Student: The target is beta-phosphoglucomutase: MNTIRAIIFDLDGVICFTDQYHYQAWKEMADAEGIYFDETINGRLRGVSRMESLDIILEKASREYTQEEKEQLAARKNESYVRLLEKMSPDDLSQEVKKTLEILRQRGYKLAIGSSSKNTKKILTQIGLNGYFDAISDGTNITKSKPDPEVFLKAAEMLGEKPENCLVVEDALAGIDAAYAGDFQSAGIGDAAGHSQVTYPIQAFKDLLSICSIC
The starting minibinder is: SNLTPRARRKIRKYIRRLRRSLRRVRRQLRNGEIPAENALQLAALFLRYYGDVIEKVVLGLDDDSDDGDDD

A model of the two together, with the target as the first chain:
Amino acid sequence: MNTIRAIIFDLDGVICFTDQYHYQAWKEMADAEGIYFDETINGRLRGVSRMESLDIILEKASREYTQEEKEQLAARKNESYVRLLEKMSPDDLSQEVKKTLEILRQRGYKLAIGSSSKNTKKILTQIGLNGYFDAISDGTNITKSKPDPEVFLKAAEMLGEKPENCLVVEDALAGIDAAYAGDFQSAGIGDAAGHSQVTYPIQAFKDLLSICSIC
Amino acid sequence: SNLTPRARRKIRKYIRRLRRSLRRVRRQLRNGEIPAENALQLAALFLRYYGDVIEKVVLGLDDDSDDGDDD
Repeated sequence: MNTIRAIIFDLDGVICFTDQYHYQAWKEMADAEGIYFDETINGRLRGVSRMESLDIILEKASREYTQEEKEQLAARKNESYVRLLEKMSPDDLSQEVKKTLEILRQRGYKLAIGSSSKNTKKILTQIGLNGYFDAISDGTNITKSKPDPEVFLKAAEMLGEKPENCLVVEDALAGIDAAYAGDFQSAGIGDAAGHSQVTYPIQAFKDLLSICSIC
Repeated sequence: SNLTPRARRKIRKYIRRLRRSLRRVRRQLRNGEIPAENALQLAALFLRYYGDVIEKVVLGLDDDSDDGDDD
């Protein structure tokens, strides 16, 4: 029986939206290097790792960069991103997400984060969710990023739940790949809803209440 | 009908995914894995989602991105 007892949420694009801060951080790095970067190129970075994102941006560079230079650029982007996260506030958490999380908690589900970000706890603090989740699995405790299932497998382990009793909530195709590889059920919003392996395509975060209606 | 071949392929794909999802709900209900109330809620969710994406295809409002599933 694959009764859902726990829900593992991706952070970015599910709980809150950090794309504008990532965009600004990449834009600052690209501008400093004289590399053309805009919203169209930024669209190619969805679901792509940090270093792969940098390689895409460097396609427009007028010179080649060494591996050491690439690492320095990625570090600069991350420093800018962390600084920009200070602008986040509880207004970055929509009322729909907030109310849905409360109802899921009231229904007795365990709630966890499964994110590739190393900044998860800072983001949660900024949006008013410090200490809210039963477990946080993120970039600080994994060695492989999505589509590897590690982040979700570790979240399930922290909750004391089997993957088959967890629902992964994702907005990215790589995240559904990770959930599928880890034998998780999944709910996909946005691009993830169209994934051929998604269990529950949804149009809004509150649709989770139809999926998770009993314990 | 007057739908493009691409639109017909998308509609067939979504109908196939809908059927698969509803068969899973029916199996879960039959096997006692979920109560009837939950089966109705899940069926409604699948019908709402796939109905919406099919309607967008029929109206020419769909985007061109999808996770292709060649038969």

Tutor: All the structures and binding effects we discuss are computed, not measured in a laboratory.

Student: What does Ser1Gln do to the binder?

Tutor: Predicted binding is essentially unchanged. Neither serine nor glutamine at this loose end keeps hold of the target, and the starting design remains the baseline.

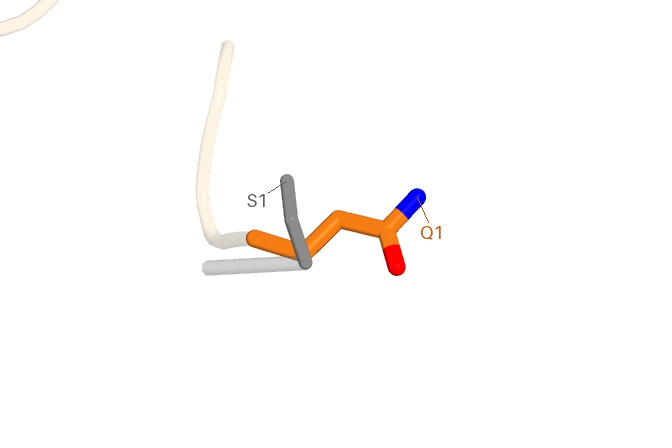
Ser1Gln with no target residue nearby; close-ups show old side chains in gray, new ones in orange and any target residues in blue. These views use one predicted model apiece and draw its polar contacts as dashes; some don't hold up in repeat predictions, and the text doesn't count them.

Student: And Ala43Val, in helix 2?

Tutor: This mutant is a far better predicted binder and becomes the baseline. Neither side chain has a lasting target contact, but the binder's Arg24 now rests against target Thr199, and its Gln41 against target Ser210. The larger hydrophobic valine may settle the helices into a better fit, an indirect effect that I can only infer.

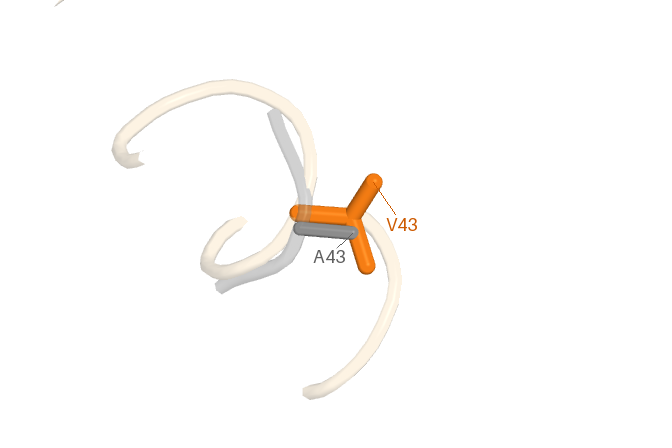
Ala43Val, with no target residue close enough to show.

Student: What about Tyr50Phe on the same helix?

Tutor: Predicted binding is much weaker, so Tyr50 stays. It lies against the target's Pro201, whereas the mutant has no reliable modelled placement. Phenylalanine keeps the ring, which suggests the hydroxyl matters, although no hydrogen bond to the target explains why.

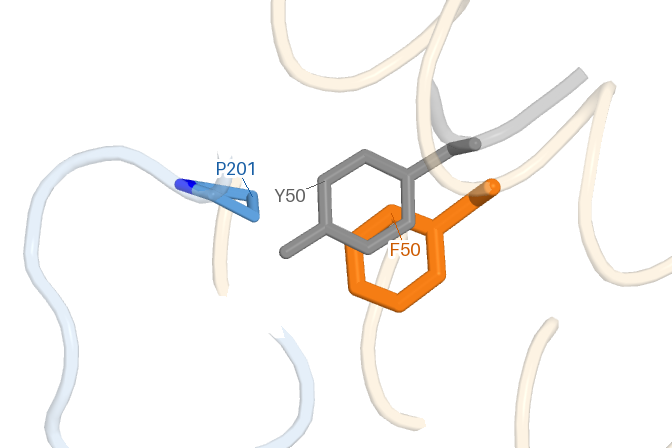
Tyr50Phe beside target Pro201.

Student: How does Ser21Tyr with Asp52Lys fare?

Tutor: It is a much poorer predicted binder and is dropped. Ser21 in helix 1 has no persistent target contact, while Asp52 in helix 2 hydrogen-bonds to the target's Gln203. The mutant's position on the target is uncertain. Crowding by tyrosine or the charge reversal could be responsible.

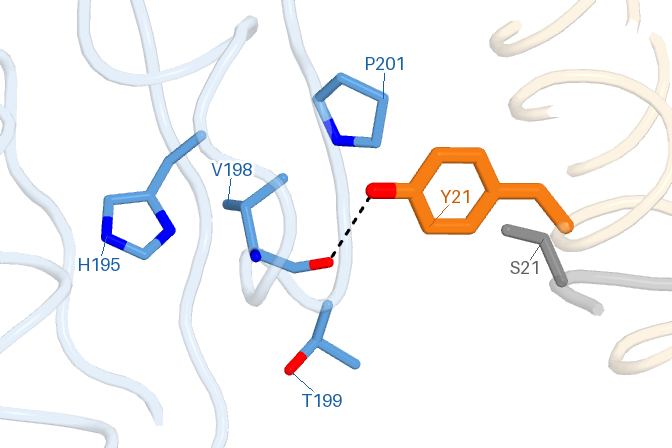
Ser21Tyr near target His195, Val198, Thr199 and Pro201.

Student: Suppose helix 2 takes Phe46Tyr and Arg48Gln.

Tutor: The pair makes predicted binding far weaker, and neither is kept. In the baseline, Phe46 sits against the target's Tyr200 and Pro201, and Arg48 hydrogen-bonds to its Gln203. No dependable arrangement emerges for the mutant. A hydroxyl may suit that nonpolar contact badly, or the lost charge may matter; I cannot separate them.

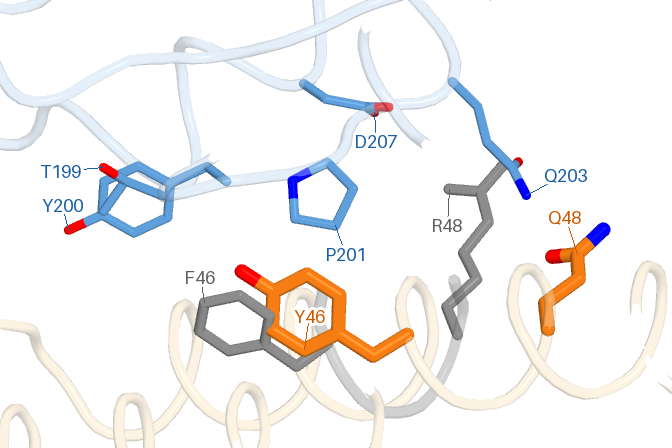
Phe46Tyr and Arg48Gln with target Thr199, Tyr200, Pro201, Gln203 and Asp207.

Student: What happens with Tyr50His?

Tutor: Predicted binding is far weaker, and the baseline stands. The contact with target Pro201 gives way to an uncertain docking. Histidine is smaller and more polar than phenylalanine, yet neither substitutes, so the site seems to need tyrosine's full ring and hydroxyl together.

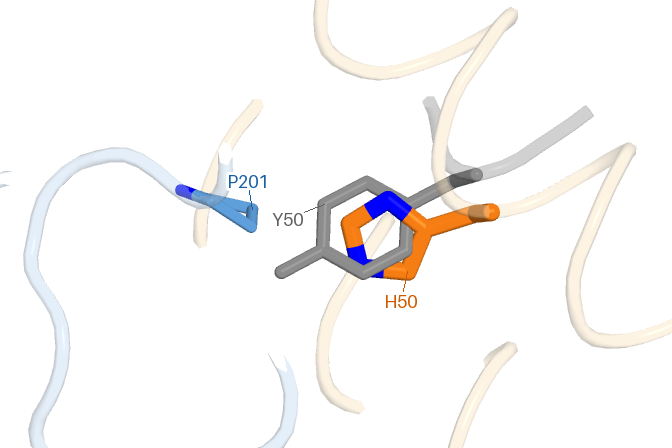
Tyr50His next to target Pro201.

Student: And Arg48Tyr by itself?

Tutor: That gives a much poorer predicted binder, so Arg48 remains. Tyrosine preserves the hydrogen bond to target Gln203 and also leans against it, but the binder's Asn38 loses its bond to the backbone of target Ser210. Perhaps the stiff ring shifts the helix, or arginine's charge is useful near target Asp207.

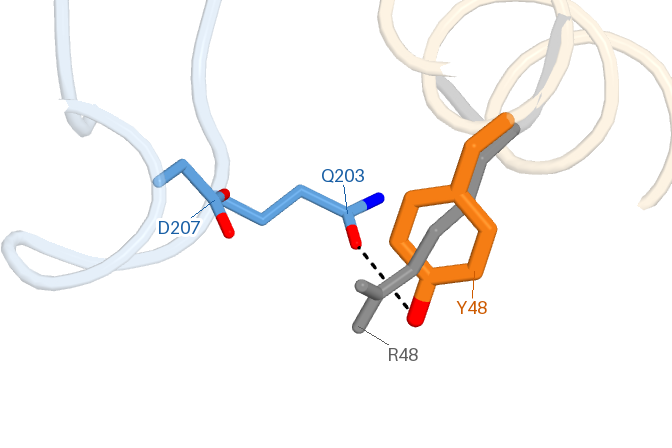
Arg48Tyr with target Gln203 and Asp207.

Student: What comes of Arg24Ser with Gly32Trp?

Tutor: Predicted binding becomes much weaker, and both are discarded. Arg24 in helix 1 hydrogen-bonds to the target's Gln185 and rests on its Thr199, while loop residue Gly32 grazes its Met1. The mutant cannot be placed with confidence. Serine may be too short, or tryptophan may strain a loop that needs glycine's flexibility.

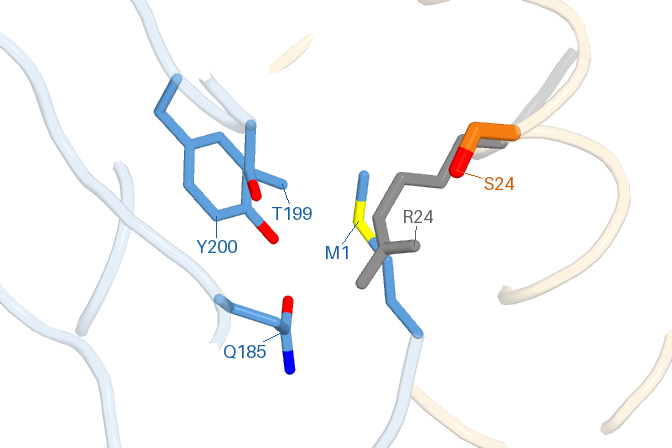
Arg24Ser, shown with target Met1, Gln185, Thr199 and Tyr200.

Student: How about the loop substitutions Glu33Thr and Asp66Tyr?

Tutor: Predicted binding stays about level, so the baseline is retained. Glu33 only skims the target's first three residues, whereas threonine nestles against target Asn2 and forms a backbone hydrogen bond to Thr3. Position 66 trades a faint contact with target Gly194 for packing against Leu173. The binder's Leu45 also settles against target Asp207, but its Arg48 loses the Gln203 bond. Gains and losses may cancel.

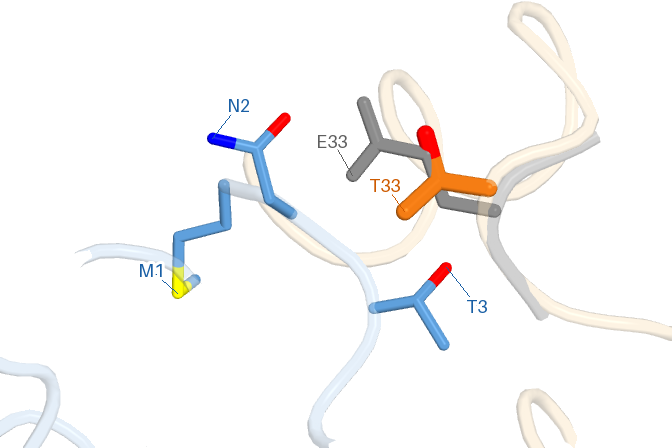
Glu33Thr near target Met1, Asn2 and Thr3.

Student: What does Arg17Lys do in helix 1?

Tutor: The mutant is a far poorer predicted binder, and Arg17 stays. Arginine hydrogen-bonds to the backbone of target Gly194 and lies along Ser196; with lysine, the modelled complex is unreliable. Both are positive, so arginine's reach and flat, hydrogen-donating guanidinium group probably matter beyond charge.

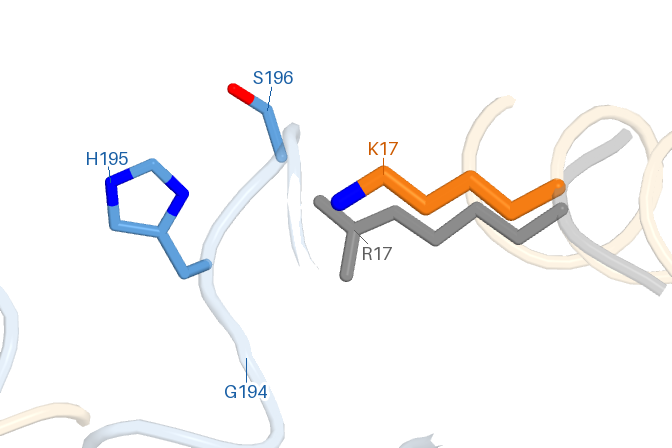
Arg17Lys with target Gly194, His195 and Ser196.

Student: And Arg24His together with Phe46Ser?

Tutor: Much weaker predicted binding rules this pair out. The substitutions replace the side chains touching target Gln185 and Thr199, and Tyr200 and Pro201, respectively, and no trustworthy binding mode remains. Exchanging a broad nonpolar ring for serine is a plausible cause, but histidine could contribute too.

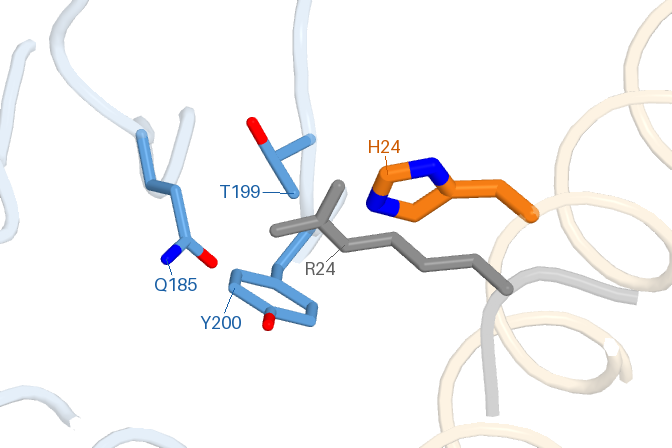
Arg24His beside target Gln185, Thr199 and Tyr200.

Student: What about Arg24Leu alone?

Tutor: Predicted binding is stronger, making this the new baseline. Leucine gives up target Gln185 and Thr199 and presses against Tyr200, whose aromatic face plausibly suits a hydrophobic partner. The binder's Glu33 gains packing and a hydrogen bond to the backbone of target Asn2, and its Asp67 meets target His195. Arginine is therefore dispensable here.

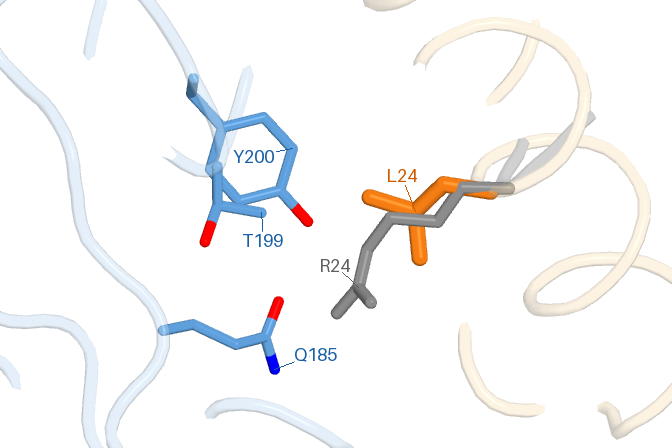
Arg24Leu with target Gln185, Thr199 and Tyr200.

Student: How do Asn38Leu and Asp70Gln work out?

Tutor: They yield a much poorer predicted binder and are not carried forward. Asn38 in helix 2 hydrogen-bonds to target Ser213 and the backbone of Ser210; leucine instead rests on Ile214. In the tail, position 70 loses a light touch on target Ser196. The binder's Leu24 and Gln28 both let go of target Tyr200, and its Glu33 loses the bond to Asn2. Leucine's bulk may displace the binder, though the pair leaves that unproven.

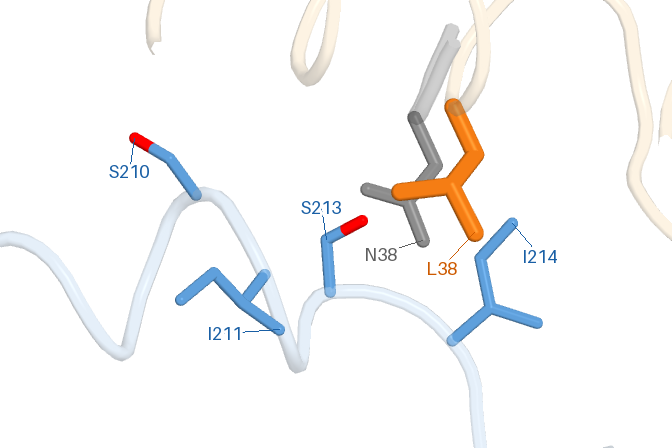
Asn38Leu among target Ser210, Ile211, Ser213 and Ile214.

Student: And Asp70Ser?

Tutor: Predicted binding hardly changes, and the baseline holds. The marginal contact with target Ser196 disappears here too, which hints that position 38 mattered more in the previous mutant.

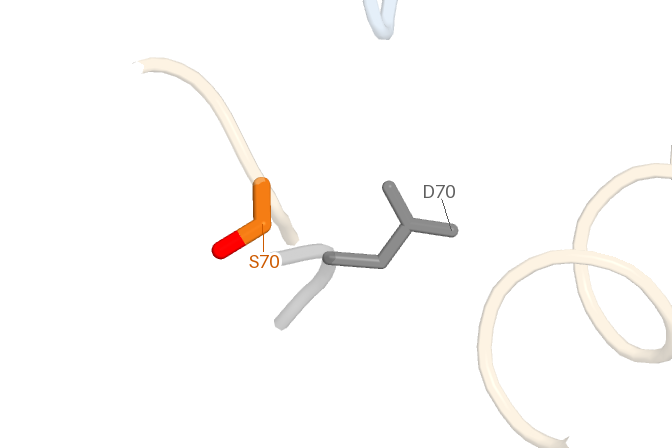
Asp70Ser, with the old binder overlaid on the new pose and no target residue near enough to draw.

Student: What happens with Asn38Ala and Leu45His?

Tutor: This mutant is a better predicted binder and takes over as baseline. Alanine surrenders Asn38's hydrogen bonds and just brushes target Ser213 and Ile214. Leu45, also in helix 2, only skirts the target, whereas histidine hydrogen-bonds to the backbone of target Pro201 and fits against Ile202 and Asp207. A polar ring seems suited to that mixed surface, but neither substitution can take sole credit.

Elsewhere, the binder's Tyr49 gains contact with target Ile202, and its Glu33 a backbone bond to Thr3. Its Arg17, Gln41 and Phe46 stop packing against target Ser196, Ser210 and Pro201, respectively.

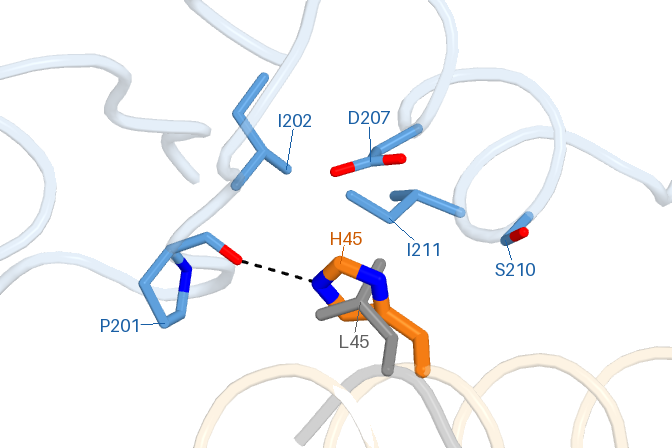
Leu45His with target Pro201, Ile202, Asp207, Ser210 and Ile211.

Student: What does Gly68Thr do in the tail?

Tutor: Predicted binding is much the same, so it is not adopted. Glycine grazes target Gly194, and threonine extends that to His195 and Ser196, apparently too lightly to matter.

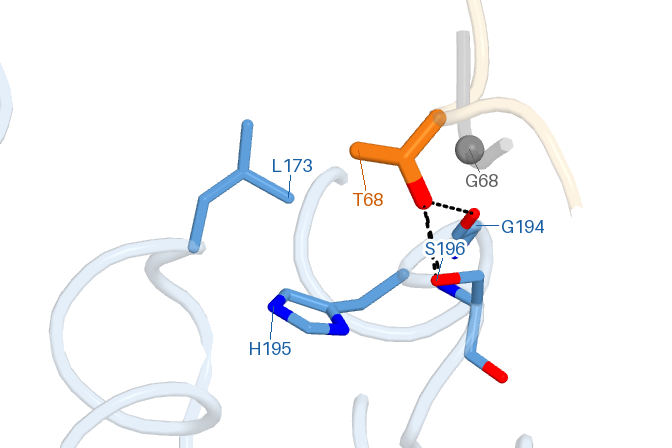
Gly68Thr near target Leu173, Gly194, His195 and Ser196.

Student: Which design comes out best overall?

Tutor: The one carrying Arg24Leu, Asn38Ala, Ala43Val and Leu45His, a far better predicted binder than the start, with a confidently modelled interface: SNLTPRARRKIRKYIRRLRRSLRLVRRQLRNGEIPAEAALQLVAHFLRYYGDVIEKVVLGLDDDSDDGDDD

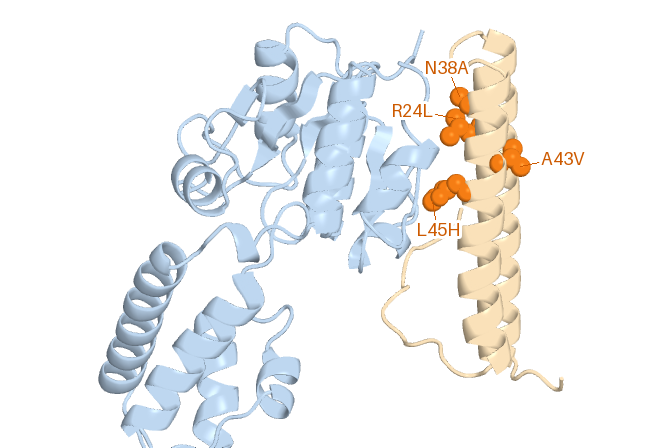
The final complex, with the target pale blue, the binder pale orange and the changed side chains as orange spheres.

Student: So what does this target want from a binder?

Tutor: The predictions favor hydrophobic and aromatic cover over the target's Tyr200 and Pro201. The binder's Leu24, Leu42 and Phe46 meet Tyr200, its Tyr49 and Tyr50 meet Pro201, and its Ile34 and Pro35 add nonpolar contact at Ile214.

Around that center, they favor hydrogen-bonding side chains. The binder's Arg17, Arg20 and His45 reach the target backbone at Gly194, Ser196 and Pro201, while its Gln28, Glu33 and Asp52 bond to target Tyr200, Asn2 and Gln203. Valine is preferred to alanine at binder position 43, despite making no steady contact, and a small residue at 38 works alongside His45.

They argue against lysine at binder position 17, tyrosine at 48, and phenylalanine or histidine at 50. Replacing Phe46, reversing Asp52's charge and putting leucine at 38 also look risky, though each appears only in a pair. Added glancing contacts from the tail offer little predicted benefit.